Editing a nanobody against the 8-oxo-dGTP pyrophosphatase MutT

The target is MutT, a NUDIX-family 8-oxo-dGTP pyrophosphatase from Actinomycetes.

Target sequence: MTETPTDETPTELRTAVRVLPIDGDGRVLLLHGFDPARPAEPYWFTVGGGLEPGETPAEAAVRELAEEVGLAATPDRLVGPLAEATIEFWFDSVRYLQQQTYYAVRVAPDPITFAGQDAIEHASIDAYAWFSAAELAGTTDPVYPDDLADLLARAVAALA

Starting nanobody, numbered sequentially rather than by an antibody scheme: QVQLQESGGGSVQAGGSLRLSCVASGSTSRIDAMDWYRQAPGKQRELVAGILNDGRTNYGDFVKGRFTISRDNAKNTVYLQMDSLKPEDTAVYYCAARESFGPYGSDRYWGHGTQVTVSS

The two are predicted to dock like this:
Amino acid sequence: MTETPTDETPTELRTAVRVLPIDGDGRVLLLHGFDPARPAEPYWFTVGGGLEPGETPAEAAVRELAEEVGLAATPDRLVGPLAEATIEFWFDSVRYLQQQTYYAVRVAPDPITFAGQDAIEHASIDAYAWFSAAELAGTTDPVYPDDLADLLARAVAALA
Amino acid sequence: QVQLQESGGGSVQAGGSLRLSCVASGSTSRIDAMDWYRQAPGKQRELVAGILNDGRTNYGDFVKGRFTISRDNAKNTVYLQMDSLKPEDTAVYYCAARESFGPYGSDRYWGHGTQVTVSS
């Protein structure tokens, strides 16, 4: 039989990490992408993803940097948590609560590469860019999180 | 819960070929993509190839046309055809499945791995 569609429907818990790579000019690297099912609704967002079993958030952040954008770091170079957020969403009739934590890291001017992205990422991420706080205010596509300019200021301060 | 089982690993001389298989079982209706990774001792895990449910594929740069990922009519099975194998392809090869939640991220499930050894 199908799932129970009541207010007692189980809530699934997920944990994710987000990373703000910061260049020498204090700009943050963002990815541009979309849900493959809705390619006309793109957005800018932070590097990150879910934790794997046995990972600390810092370890997951380092892994996501390497996999998504080809940047190297070590956990001890991360600053954070800069922020924590809980987001709620419904997907496939299941309610999710996702806790996510933001870190930052100063990165060298190494080339960005998508070569380590998996099939979903490769299909759904089509660009990257470096943004100053001023440039974030001028974007045409939505930028997530909504308070990214504040997070960027905190990241630059913590890395100084 | 999704369980992944790899098979087809083994030893081969350089220039040879192997075909890896990965069978997914359990709650597989939510799998959006399947990927092959590899990890050699002392090295970081790296993407080899991936395939979406709609058949789109991608490959790591080191593959250079030597490997082909495919999905067959026996649902929830993906293959990695590896041709022109080199000693540097020696690694444990892992199957992974990805469940996407759109803008909310995704989850990844891992198989146990299968050893591929390429001798000179």

All structures and changes in binding described here are computed predictions, not measurements.

1. Arg56→Lys, in the binder's CDR2, is predicted to be deleterious relative to the starting design, which serves as the template. Arg56 only grazes target Pro36 and Ala123, and lysine keeps its positive charge, yet the variant cannot be placed reliably on the target. Such slight contacts do not explain the loss, and the edit is dropped.

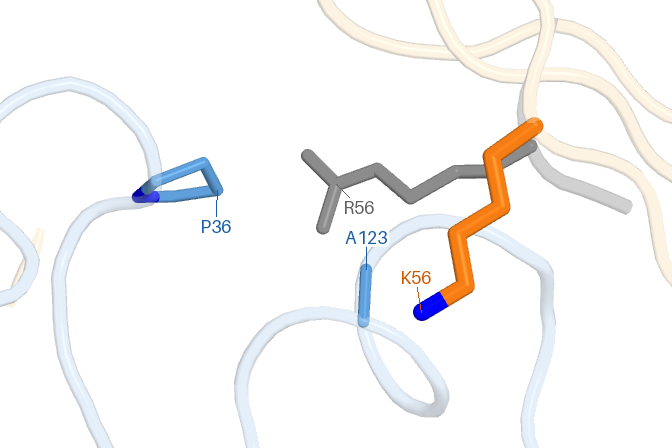
Arg56→Lys beside target Pro36 and Ala123, with the old side chain in gray, the new one in orange and target residues in blue. Throughout, dashed lines are the polar contacts of just the one model drawn; a bond that most other predictions lack is treated as absent in the text.

2. Ile51→Leu + Arg56→Lys gives a large predicted loss. In the template, these CDR2 residues lie at the fringe of the interface, with Ile51 just reaching target Ala119. The variant has no dependable pose and fares worse than Lys56 alone, which suggests that leucine adds to the harm, perhaps because its different branching disturbs the loop. The template stays.

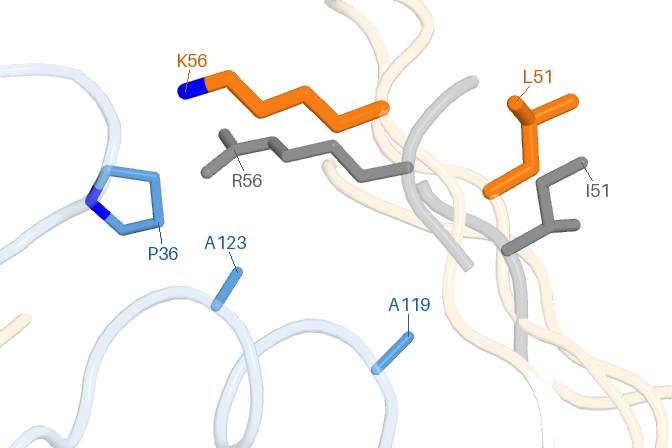
Ile51→Leu + Arg56→Lys with target Pro36, Ala119 and Ala123.

3. With Arg30→Thr + Tyr104→Leu, the nanobody is expected to be a weaker binder. Arg30 in CDR1 rests against target Phe91 and Asp92. Tyr104 in CDR3 lies against target Phe89 and makes backbone hydrogen bonds to target Arg14 and Gln98. Smaller side chains may fill these sites less well, but the variant's placement is uncertain and the two effects cannot be separated. Neither edit is kept.

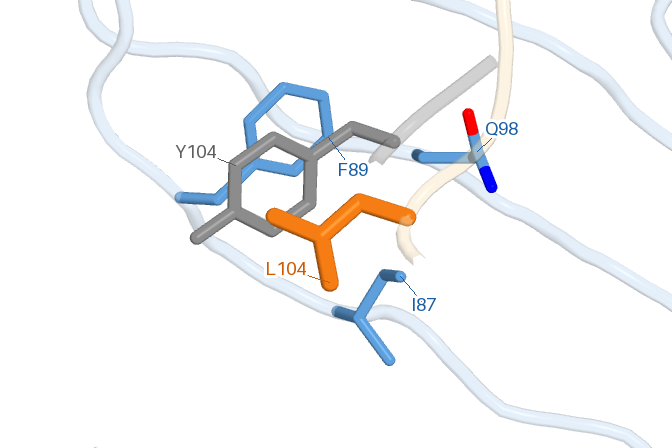
Tyr104→Leu with target Ile87, Phe89 and Gln98.

4. Phe101→Ser is predicted to be strongly deleterious. This CDR3 phenylalanine nestles among target Arg14, Phe89, Phe91 and Tyr96, whereas the serine variant finds no convincing binding mode. A small polar side chain probably cannot replace the broad nonpolar surface that a ring offers this largely aromatic patch. Phe101 is retained.

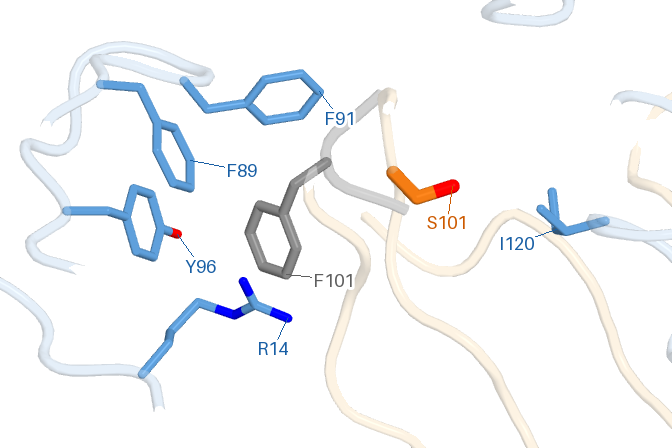
Phe101→Ser, laid onto the template's pose, among target Arg14, Phe89, Phe91, Tyr96 and Ile120.

5. Arg56→Ser + Arg108→Asn brings a large predicted loss. Binder Arg56 makes little contact, but Arg108 in CDR3 forms salt bridges with target Glu52, Glu67 and Asp118, despite the nearby positive charge of target Arg63. Neutral asparagine cannot form such bridges, and the variant lacks a reliable pose. Lost charge pairing is a plausible cause, although Ser56 may contribute. Both edits are discarded.

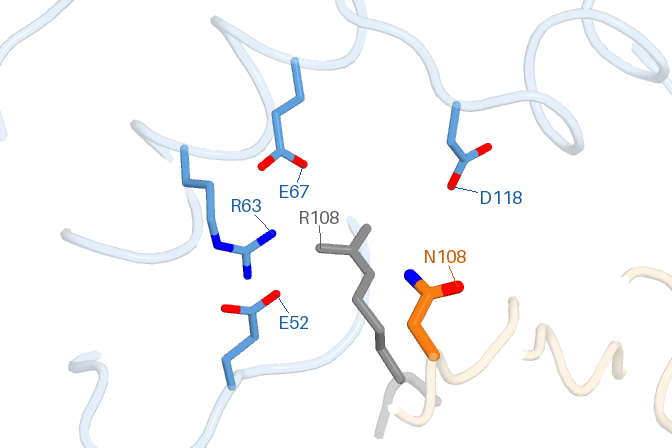
Arg108→Asn with target Glu52, Arg63, Glu67 and Asp118.

6. Asp35→Glu, in CDR1, is predicted to be neutral. Either acid hydrogen-bonds to the backbone of target Ala119 and sits near the like charge of target Asp118, so any repulsion probably persists. The longer side chain shifts its packing from Asp118 to Ala119. Elsewhere, binder Leu52, Asn58 and Arg98 lose their contacts with target Ile120, Gln117 and Glu121, respectively. The template is unchanged.

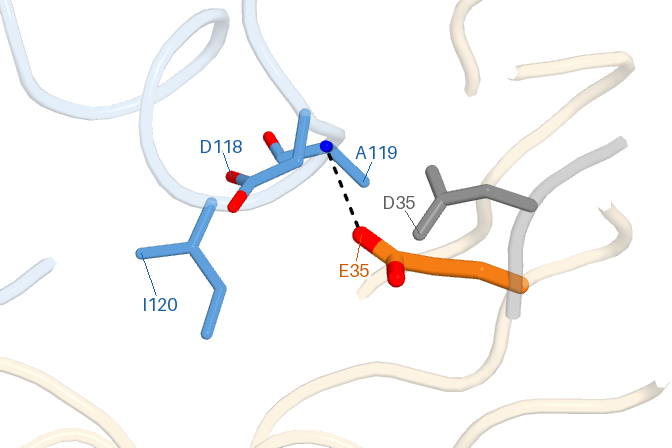
Asp35→Glu with target Asp118, Ala119 and Ile120.

7. After Tyr104→Ile, the design is expected to be a much weaker binder. No trustworthy pose remains in place of the one in which Tyr104 meets target Phe89, Arg14 and Gln98. Isoleucine is hydrophobic but has no flat ring, and its branch near the main chain may hinder the backbone hydrogen bonds. Hydrophobicity alone seems insufficient here, and tyrosine stays.

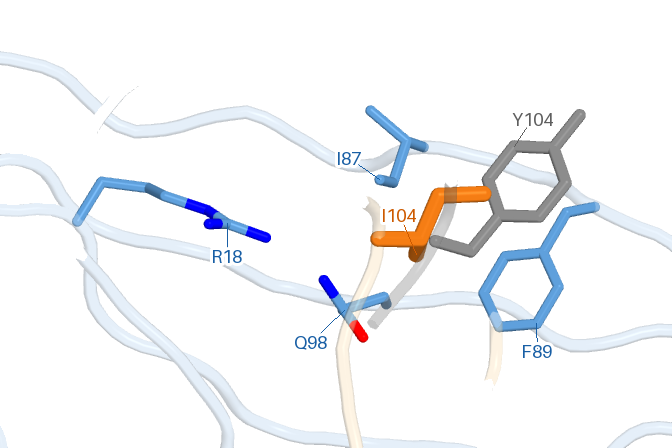
Tyr104→Ile with target Arg18, Ile87, Phe89 and Gln98.

8. Arg56→Val + Tyr104→Trp is predicted to be strongly deleterious. Tryptophan still offers a ring to target Phe89, but the complex can no longer be modelled with confidence. Its bulk may not suit a site that accommodates tyrosine, though valine at the peripheral CDR2 position could also be responsible. Neither edit is carried forward.

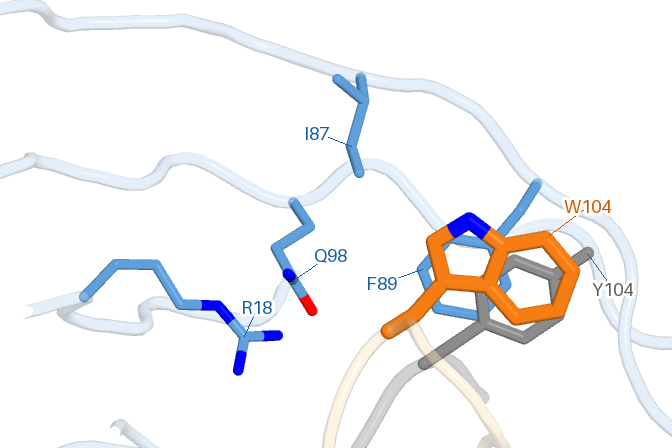
Tyr104→Trp with target Arg18, Ile87, Phe89 and Gln98.

9. Ser100→Tyr gives a predicted gain. The CDR3 serine only brushes target Phe91 and Ile120. Tyrosine settles against target Asp35, Pro36, Ile120 and Ser124, and hydrogen-bonds to target Tyr43 and the backbone of target Phe34. A ring tipped with a hydroxyl appears to fill unused space while satisfying polar groups around it. Binder Ser106 also gains a main-chain hydrogen bond with target Gly50, and binder Arg98 gains packing against target Asp118. Binder Arg30 loses contact with target Asp92, and binder Arg108 its bridge to Asp118. This variant becomes the template.

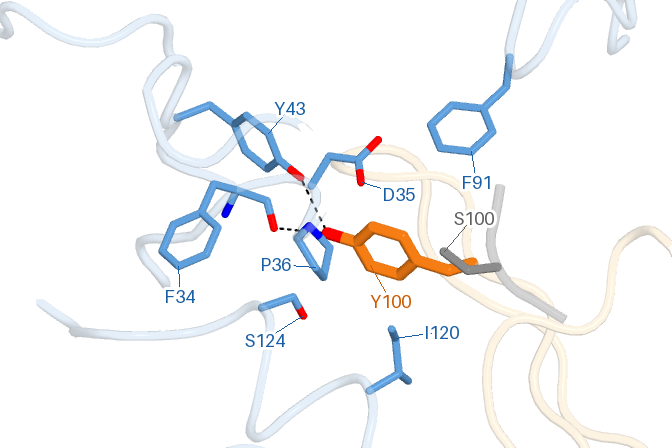
Ser100→Tyr with target Phe34, Asp35, Pro36, Tyr43, Phe91, Ile120 and Ser124.

10. Gly105→Asp causes a large predicted loss. This CDR3 glycine lightly touches target Arg14 and Arg18, so an acid might seem complementary, yet the variant has no credible pose. There may be no room for a side chain, or the loop may need a backbone conformation that favors glycine. The edit is dropped.

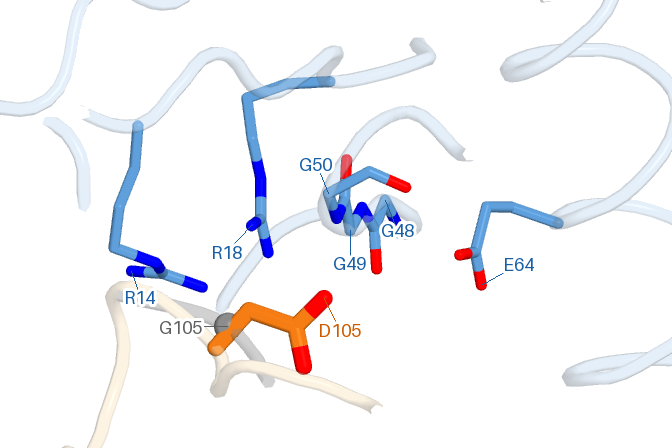
Gly105→Asp with target Arg14, Arg18, Gly48, Gly49, Gly50 and Glu64.

11. With Leu52→Ile + Arg56→Met, the modelled interface improves greatly. In CDR2, Ile52 covers the same target residues as leucine did: Ala119, Ile120 and Ala123. Met56 now rests on Ala123, which arginine scarcely reached. An uncharged, flexible side chain plausibly suits this nonpolar helix face, and isoleucine may fit it more closely, but neither edit is tested alone. Both enter the template.

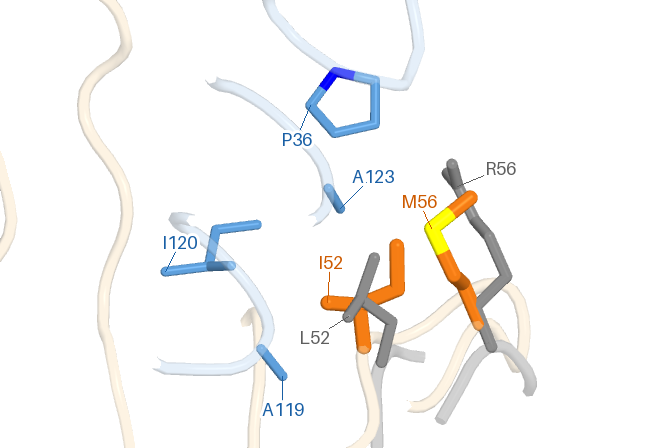
Leu52→Ile + Arg56→Met with target Pro36, Ala119, Ile120 and Ala123.

12. Thr57→Asn + Arg98→Lys is predicted to be beneficial. Thr57 in CDR2 has no consistent contact, and asparagine only skims target His122. In CDR3, Lys98 preserves arginine's salt bridges with target Asp118 and Glu121 and its packing against target Ile120. Binder Asn58 loses its packing and hydrogen bond with target Ala119. These contacts do not account for the gain or show which edit supplies it. The pair joins the template.

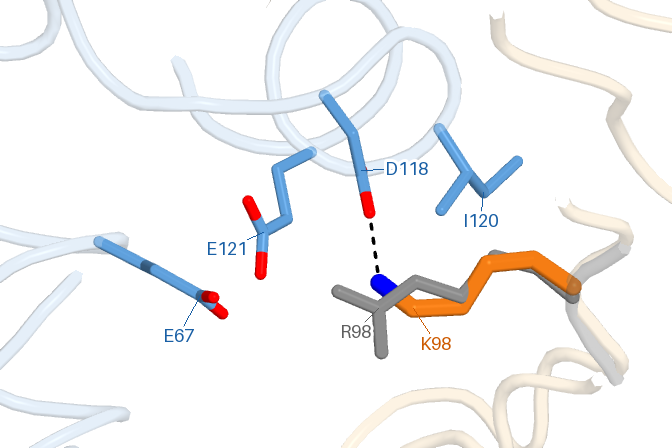
Arg98→Lys with target Glu67, Asp118, Ile120 and Glu121.

13. With Phe101→Asp, the modelled interface deteriorates sharply. Of the ring's contacts with target Arg14, Phe89, Phe91 and Tyr96, aspartate keeps only a glancing touch on Phe89. A short, charged side chain is probably a poor match for these aromatic rings. Among other shifts, binder Tyr104 loses its backbone hydrogen bond to target Arg14, and binder Arg30 its salt bridge with target Glu12. A bridge gained between binder Arg45 and target Glu67 does not compensate, and the template stands.

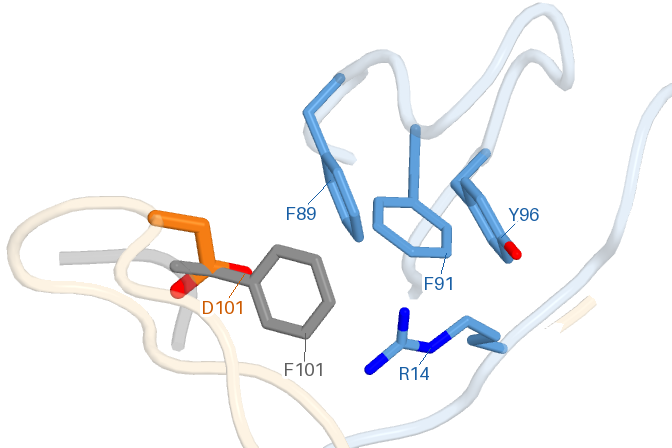
Phe101→Asp with target Arg14, Phe89, Phe91 and Tyr96.

14. Phe101→Pro + Arg108→Lys is expected to yield a far weaker binder. Proline removes the aromatic ring facing target Phe89, Phe91 and Tyr96 and constrains the CDR3 backbone. Lysine keeps the charge that pairs with target Glu52 and Glu67, but has a shorter reach than arginine. The variant's pose is uncertain and the blame cannot be divided. Both edits are rejected.

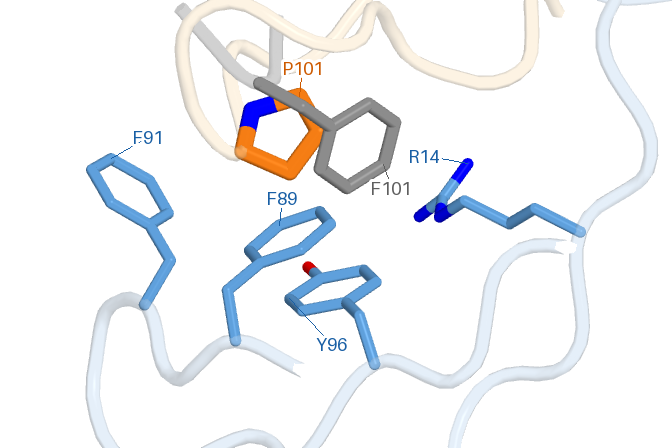
Phe101→Pro with target Arg14, Phe89, Phe91 and Tyr96.

15. Tyr100→Val + Phe101→Ala gives a large predicted loss. Val100 still meets target Pro36 and Ile120, but lacks tyrosine's hydrogen bonds and its packing against target Asp35 and Ser124. Ala101 stays against the target's aromatic patch but no longer reaches Arg14. Binder Asn58, Tyr104 and Ser106 also lose hydrogen bonds, while binder Arg30 and Arg45 gain contacts. Together, the smaller side chains seem to touch their sites without filling them. Neither is adopted.

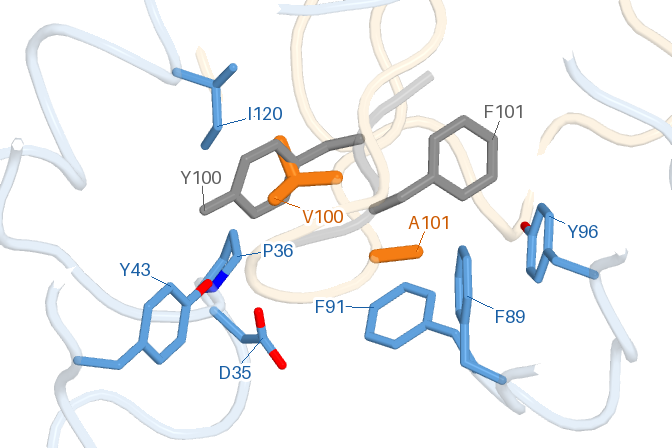
Tyr100→Val + Phe101→Ala with target Asp35, Pro36, Tyr43, Phe89, Phe91, Tyr96 and Ile120.

The best design is the template from trial 12, which carries Leu52→Ile + Arg56→Met + Thr57→Asn + Arg98→Lys + Ser100→Tyr. Its interface is modelled with confidence, and it is expected to be a much stronger binder than the starting nanobody.

Final sequence: QVQLQESGGGSVQAGGSLRLSCVASGSTSRIDAMDWYRQAPGKQRELVAGIINDGMNNYGDFVKGRFTISRDNAKNTVYLQMDSLKPEDTAVYYCAAKEYFGPYGSDRYWGHGTQVTVSS

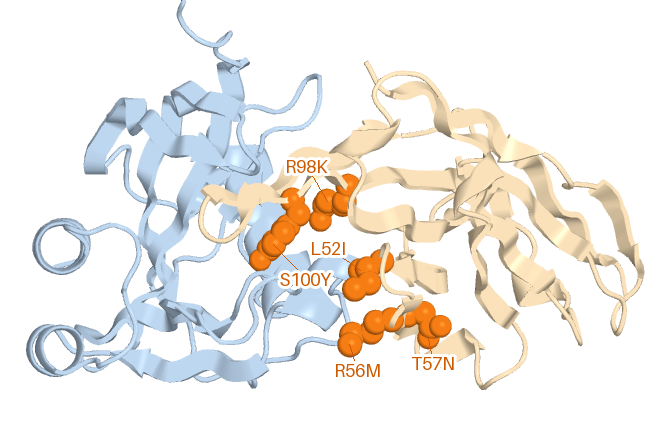
The whole final complex, with the target in pale blue, the binder in pale orange and the side chains that differ from the start as orange spheres.

Against this target, the predictions favor a binder whose CDR3 presents well-fitted aromatic rings. Tyr100 combines packing with hydrogen bonds near target Pro36 and Tyr43, Phe101 covers target Phe89, Phe91 and Tyr96, and Tyr104 lies against target Ile87, Phe89 and Tyr144. The favored designs keep positive side chains facing the target's acids: lysine or arginine at binder position 98 for Asp118 and Glu121, and arginine at 108 for Glu52 and Glu67. In CDR2, the nonpolar pair Ile52 and Met56 is preferred along the target helix bearing Ala119, Ile120 and Ala123.

The predictions disfavor small or polar residues at binder position 101, isoleucine at 104, aspartate in place of Gly105 and lysine at 56. Leucine at 51, valine at 100, leucine or tryptophan at 104 and replacements for Arg108 also call for caution, although their predicted losses come only in combination with other edits.